The target is the type-1 glutamine amidotransferase domain of the carbamoyl phosphate synthase small chain from Archaeoglobus fulgidus. The site comprises an exposed strand and the helices and loops beside it.

Target sequence: EVVLVDCGVKMSIVRQLLKRGVNLTVVPYDFPAEKIKEMNPDGVFISNGPGDPARVKPTIETIRKLAGQIPMAGICLGHQLTALALGAKTFKLKFGHHGSNQPVKDFETGRVFISSQNHNFAVDTKTLPKEFEVTQINLNDHTVEGMVHKDFPLITVQYHPEAGPGPHDTYFFFDRYVDMLREYR

Starting minibinder, 74 residues: SHPMRLRFLSKDDEVTRFEVTVAGTRFLVVIDNELGPISIRVLETDNEDEEKQPTDEDLEEIIERARREWRRRQ

This is the structural model for those sequences.
């Protein structure tokens, strides 16, 4: 049972979660955190979406209230909102990351893969609290592409793992999230 | 997109329940009557062929049609 906070979710994200046996409850981006807690979900998932993450204040507040209490994941906008909620800042990229051609390195496996990205903002690594661990970087400009929290179950990525344009797919993110849910039941 | 069958199952004070079948997969769709969150769960799939499984467009249609029927019953 996962509550998906819909900030403009792509259905391919929904499909990847459903394929892994996840029961999804979709709520709007401004749904109260207290109502989410009343549902007693196994996890919360913050979707992708458009625009400046700093403007999505209701979702930032929800993340702030729920992080550390419920296992959490985020993709693209959700990654940025999570960083903001927990004390980091974002900055606007000069040209953005747009296309199915962005190389990302995963530190856990040592692998490099090609990712699909479509965003104009990034997490400012210099502002990232020490409780975060950077797990993936963009090889072109060394921006943060993946992170986890050291103290509680939280995993996010900047790119779109539901799109896998290269010779290696990126669907492993969804597997990591499901494994995290099972570990913290 | 694939042909889709939506069937009303039940309504109580808290939720309205539908069954949706599309592309060989049966879904349980539950909508909260007060606030409107929509829950989706796969009940059964008989498709081993990934090309014949529900598409992203099918999922959008599930949500859209279930919400439309839910509104009619409020």
């Amino acid at each position: 049972e996962v509550v998906l906070v819909d900030c403009g979710v792509k259905m391919s994200i929904v499909r990847q979660l459903l394929k892994r046996g996840v029961n999804l409850t979709v709520v709007p981006y401004d749904f109260p955190a207290e109502k989410i807690k009343e549902m007693n979900p196994d996890g919360v998932f913050i979707s992708n979406g458009p625009g400046d993450p700093a403007r999505v204040k209701p979702t930032i507040e929800t993340i702030r209230k729920l992080a550390g209490q419920i296992p959490m994941a985020g993709i693209c906008l959700g990654h940025q909102l999570t960083a903001l909620a927990l004390g980091a800042k974002t900055f606007k990229l000069k040209f953005g990351h747009h296309g199915s051609n962005q190389p990302v390195k995963d530190f856990e496996t040592g692998r490099v893969f090609i990712s699909s990205q479509n965003h104009n903002f990034a997490v400012d690594t210099k502002t990232l609290p020490k409780e975060f661990e950077v797990t993936q970087i963009n090889l072109n400009d060394h921006t943060v592409e993946g992170m986890v929290h050291k103290d509680f179950p939280l995993i996010t990525v900047q790119y779109h793992p539901e799109a896998g344009p290269g010779p290696h797919d990126t669907y492993f993110f969804f597997d990591r999230y499901v494994d995290m849910l099972r570990e913290y039941r | 997109s694939h042909p889709m069958r939506l069937r009303f199952l039940s309504k109580d004070d808290e939720v309205t329940r539908f069954e949706v079948t599309v592309a060989g997969t049966r879904f349980l769709v539950v909508i909260d009557n007060e606030l409107g969150p929509i829950s989706i769960r796969v009940l059964e799939t008989d498709n081993e062929d990934e090309e014949k499984q529900p598409t992203d467009e099918d999922l959008e249609e599930i949500i859209e049609r279930a919400r439309r029927e839910w509104r009619r019953r409020q």

Initially, the binder's fourth strand pairs with the backbone of target L24 and V26, while its helix lies against target M11, S12 and R15. Nothing here is measured in a lab: structures and outcomes alike are computed. Each design is made from, and compared with, the best so far, called the baseline.

Is a gain, a loss or no change expected from I40Q+R41Y+D56N?

Prediction: A large loss. In the baseline, binder I40 rests against target L18, binder R41 touches target N23, and binder D56 forms a salt bridge with target R15. The mutant cannot be placed reliably. Losing both a hydrophobic contact and a charge pair is a plausible cause.

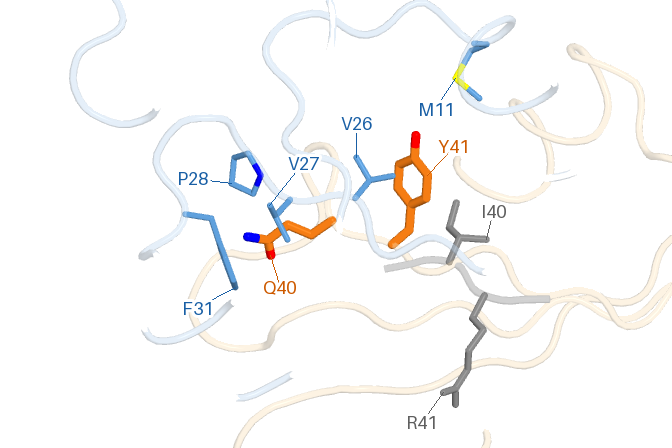
I40Q+R41Y near target M11, V26 and F31, with the old binder overlaid on the new pose (old side chains gray, new ones orange, target residues blue). These views use one predicted model apiece and draw its polar contacts as dashes; some don't hold up in repeat predictions, and the text doesn't count them.

Does P37Y+Q53E+E60Q outperform the baseline in modelled binding?

Prediction: Yes, it does, and it becomes the baseline. On the binder strand, Y37 keeps proline's contacts with target V27, F31 and M39 and adds T25. In a binder loop, E53 forms a salt bridge with target K19, which glutamine only grazed. These gains may outweigh a fainter contact between binder Q60 and target M11, and the lost packing of binder I38 against target V26.

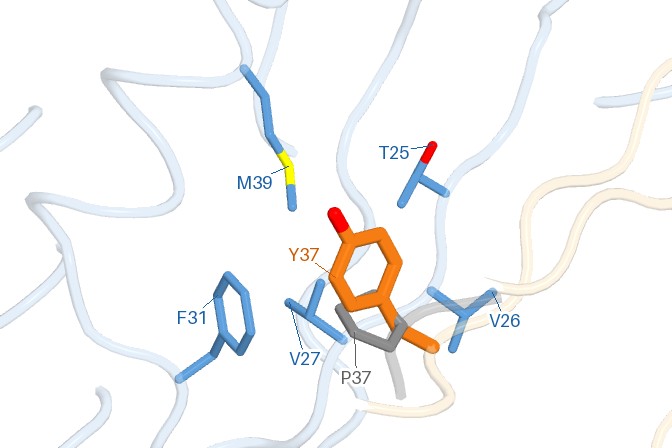
P37Y beside target T25, V27, F31 and M39.

What is the verdict on L35D+Y37F+L59V: tighter, looser or the same predicted binding?

Prediction: Much looser. Binder loop residue L35 lies against target F31 and K35, whereas aspartate only brushes K35. Binder F37 meets target P28 and F31 but gives up T25, V27 and M39. Binder V59 keeps leucine's contacts, though I63 leaves target M11. Poorer hydrophobic coverage probably explains the drop.

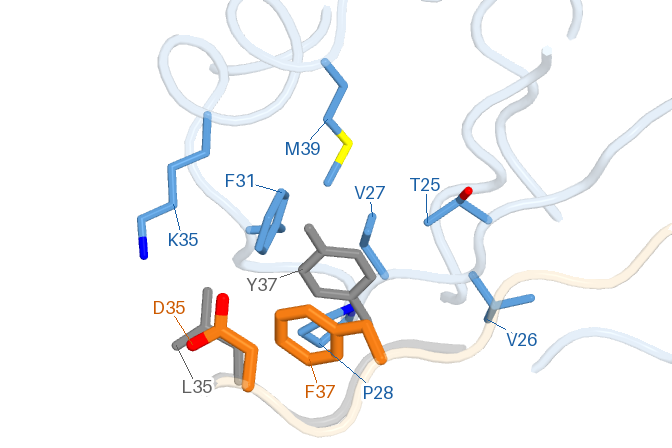
Y37F+L35D with target P28, F31, K35 and M39.

Is Y37V modelled as a stronger or weaker binder than the baseline?

Prediction: Slightly stronger, and it is carried forward. Valine retains target V27 and F31 but loses T25 and M39, and binder L35 leaves target K35. The contacts do not explain the gain; valine's preference for strands might.

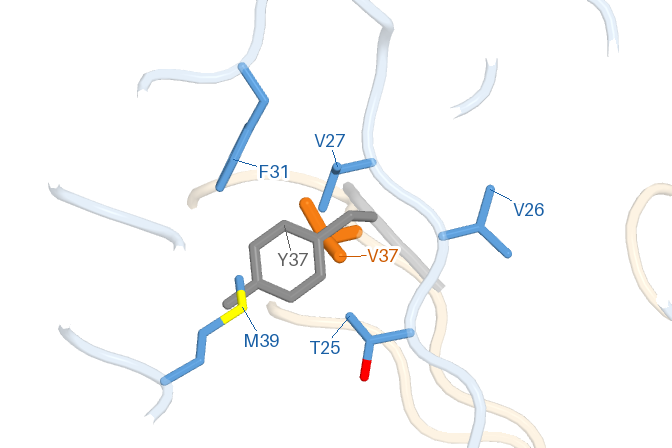
Y37V facing target T25, V27, F31 and M39.

Can I38N+S39L+D56M be expected to help the binder engage the target?

Prediction: No, it is highly detrimental, leaving no dependable pose. In the baseline, binder I38 pairs with the backbone of target V26, and binder S39 hydrogen-bonds to target T25. Leucine lacks serine's hydroxyl, and methionine cannot replace the salt bridge from binder D56 to target R15. Any of these mutations could contribute.

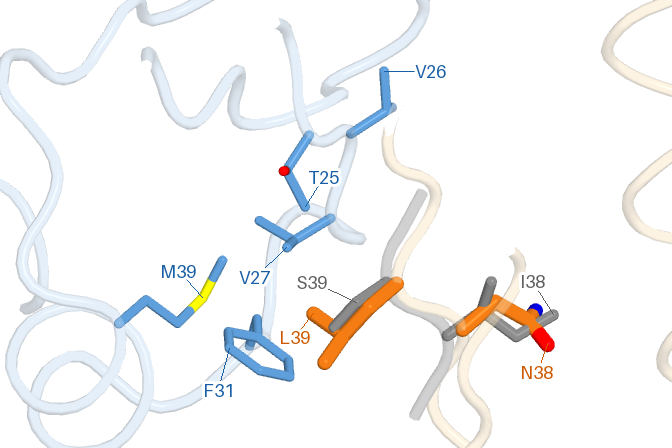
S39L+I38N near target T25, V26 and V27, with the old binder overlaid on the new pose.

Does S39T+I40T+R67K improve predicted binding?

Prediction: No, binding is far worse, and the binder's placement is uncertain. Threonine preserves a hydroxyl at binder position 39, but at 40 it brings a polar group to a side chain that faced the hydrophobic target L18. That is a likely cost, though not isolated. Binder R67 has no stable target contact to lose.

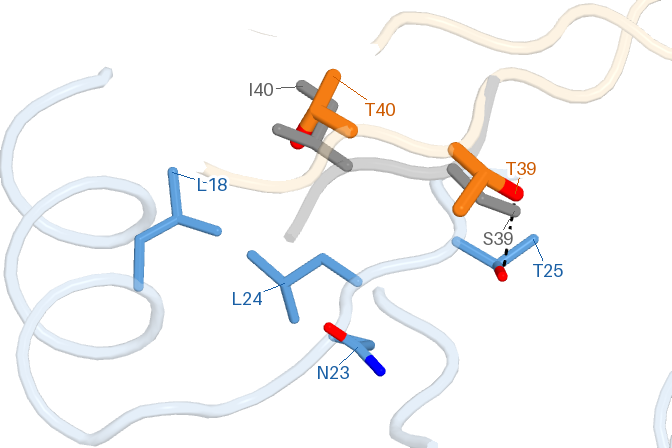
I40T+S39T beside target L18, N23, L24 and T25.

Does the model give a gain, a loss or no change for E34D?

Prediction: Essentially no change, so the baseline stays. This binder loop residue shortens but keeps its charge, and neither version makes lasting contact with the target.

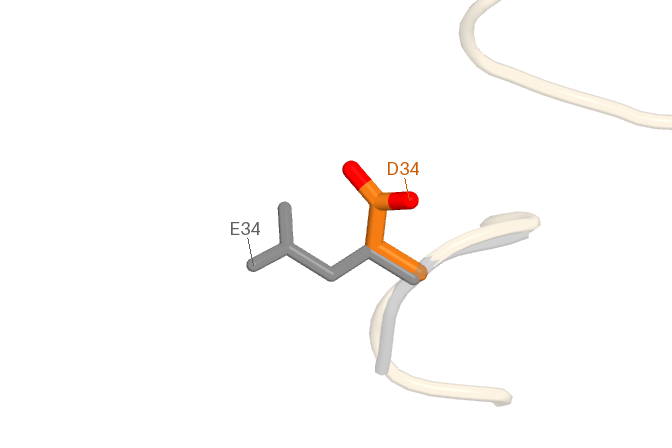
E34D, with no target residue near enough to draw.

Is V37W expected to outperform the baseline?

Prediction: No, it is on par, and valine stays. Tryptophan keeps target F31 and trades V27 for T25 and M39. Among other shifts, binder E50 gains a salt bridge to target K19, binder S39 moves its hydrogen bond from target T25 to the L24 backbone, and binder V42 leaves target L18. Gains and losses may cancel.

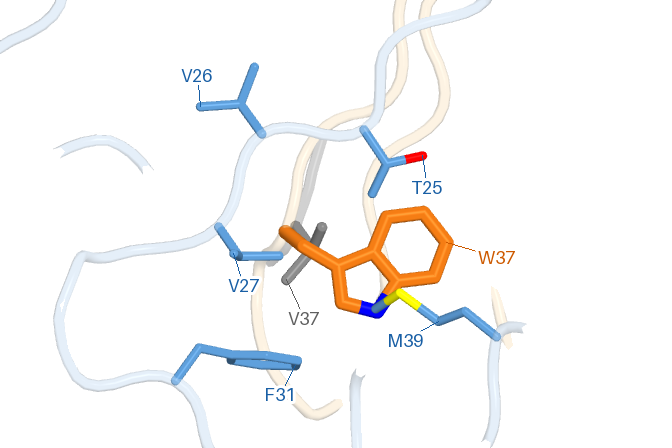
V37W with target T25, V27, F31 and M39.

Is computed binding tighter, looser or the same with E34D+I40V+I63F?

Prediction: Tighter, making this the new baseline. On the binder helix, I63 reaches only target M11, while phenylalanine also reaches V14 and V26. Binder V40 preserves the contact with target L18 and the backbone bond to L24, and binder D34 stays out of the interface. The backbone of binder P54 gains a hydrogen bond to target R15, while binder L59 loses target V14. The larger ring filling a hydrophobic patch is the likeliest explanation.

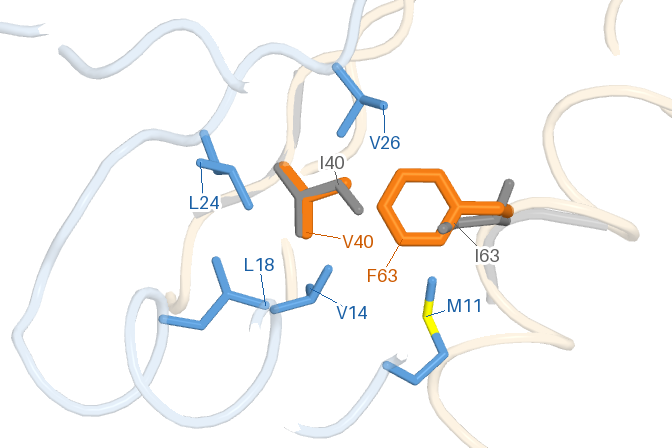
I40V+I63F among target M11, V14, L18, L24 and V26.

Is V37Y+S39V+V42I predicted to bind more strongly or more weakly than the baseline?

Prediction: Far more weakly, and in a different pose. Binder I42 now makes the backbone bond to target L24, binder V39 moves onto target V27, F31 and M39, and binder Y37 sits by target D30, F31 and P32. The strand appears to slip along its partner, perhaps because serine no longer anchors it at target T25.

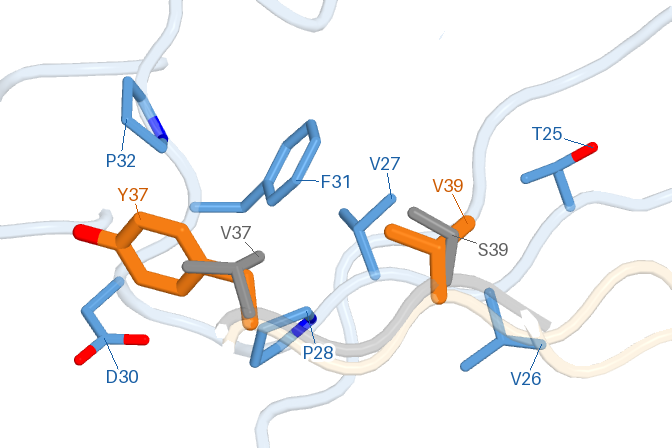
V37Y+S39V near target T25, V27, D30, F31 and P32, with the old binder overlaid on the new pose.

Can V40I be regarded as beneficial in the model?

Prediction: No, it is inconsequential and is not kept. Both side chains meet target L18, and the backbone bond to L24 persists, although binder F63 loses target V14. With this reversal and the earlier E34D both neutral, I63F is the probable source of the gain from E34D+I40V+I63F.

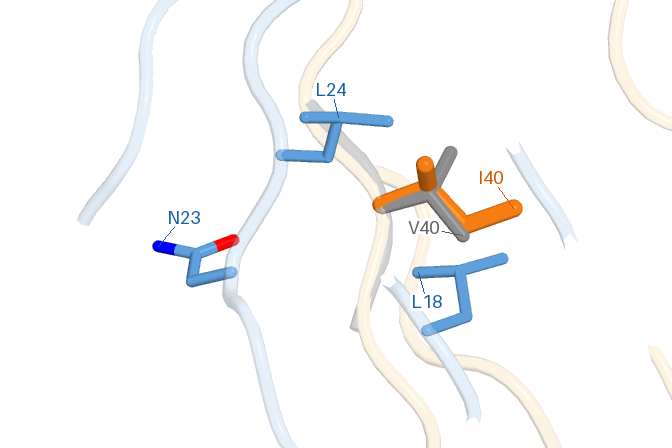
V40I beside target L18, N23 and L24.

Does V37Y+V42I+L43A raise predicted binding?

Prediction: No, it stays about the same, and the baseline stands. Binder Y37 adds target T25 and M39, binder I42 still meets target L18, and binder position 43 remains without stable contact. Since V37Y and V42I are tolerated here, suspicion for the earlier slip falls on S39V.

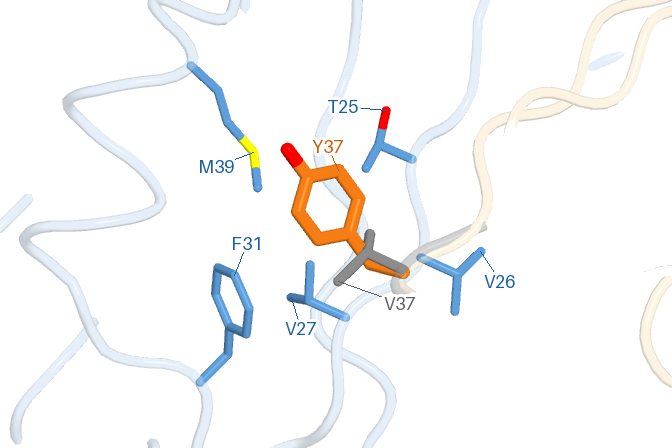
V37Y facing target T25, V27, F31 and M39.

Should L35K+S39L+L59Q be expected to bring a gain, a loss or no change?

Prediction: A large loss, with no trustworthy pose. Charged or polar side chains replace the binder leucines that cover target F31 (position 35) and target M11 and R15 (position 59). The hydroxyl that bonds to target T25 also disappears. These possible costs cannot be separated.

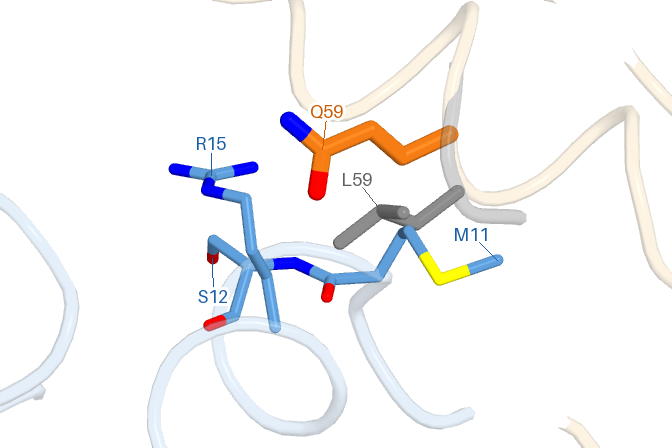
L59Q near target M11, S12 and R15, with the old binder overlaid on the new pose.

Does I38S+S39G+E53Q beat the baseline in computed binding?

Prediction: No, it falls far short. Binder S38 retains the backbone bond to target V26, but binder G39 only skims target L24 and T25, and binder Q53 loses the salt bridge to target K19. A new hydrogen bond from binder R41 to target N23 evidently does not compensate. Glycine may also make the strand too flexible.

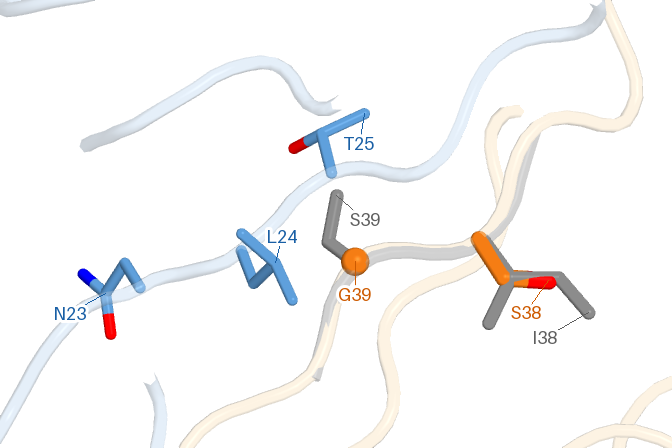
I38S+S39G beside target N23, L24 and T25.

What is the verdict on S39V+V40I+E50P: tighter, looser or the same modelled binding?

Prediction: Looser. Binder V39 touches target T25 without a hydrogen bond, while binder I40 keeps valine's contacts. Proline at binder position 50 loses a faint contact with target H168 and may reshape the loop, since binder E53 and P54 lose their bonds to target K19 and R15. V40I alone is neutral, which points to the other mutations.

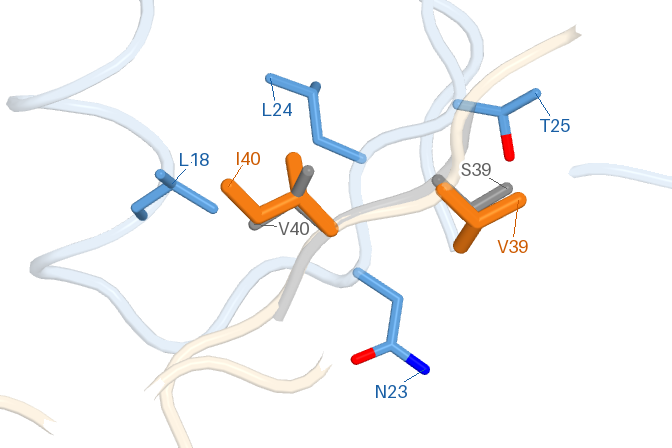
V40I+S39V with target L18, N23, L24 and T25.

The best design overall carries E34D+P37V+I40V+Q53E+E60Q+I63F. It is predicted to bind far better than the start, with a confidently modelled interface.

Final sequence: SHPMRLRFLSKDDEVTRFEVTVAGTRFLVVIDNDLGVISVRVLETDNEDEEKEPTDEDLQEIFERARREWRRRQ

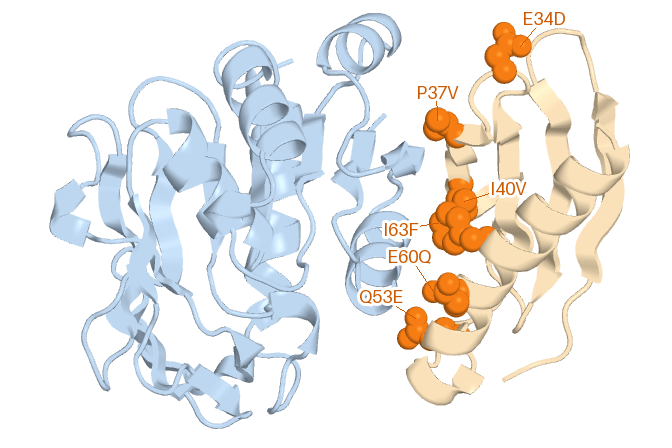
The final complex, with the target pale blue, the binder pale orange and side chains that differ from the start as orange spheres.

The predictions favor a binder strand whose backbone pairs with target V26 and L24 through positions 38 and 40. Between them they favor serine at 39, hydrogen-bonded to target T25: every design replacing it fares worse, though always alongside other mutations. Valine or isoleucine suits binder position 40, against target L18. Binder position 37, over target F31, accepts valine, tyrosine or tryptophan, with no advantage from extra bulk.

Around the strand, the favored binder has phenylalanine at 63 against target M11, V14 and V26, leucines at 35 and 59, and acidic residues at 53 and 56 facing target K19 and R15. On the evidence of combined mutations, the predictions discourage polar replacements at binder positions 35, 38, 40 and 59, and removal of either of those acidic charges.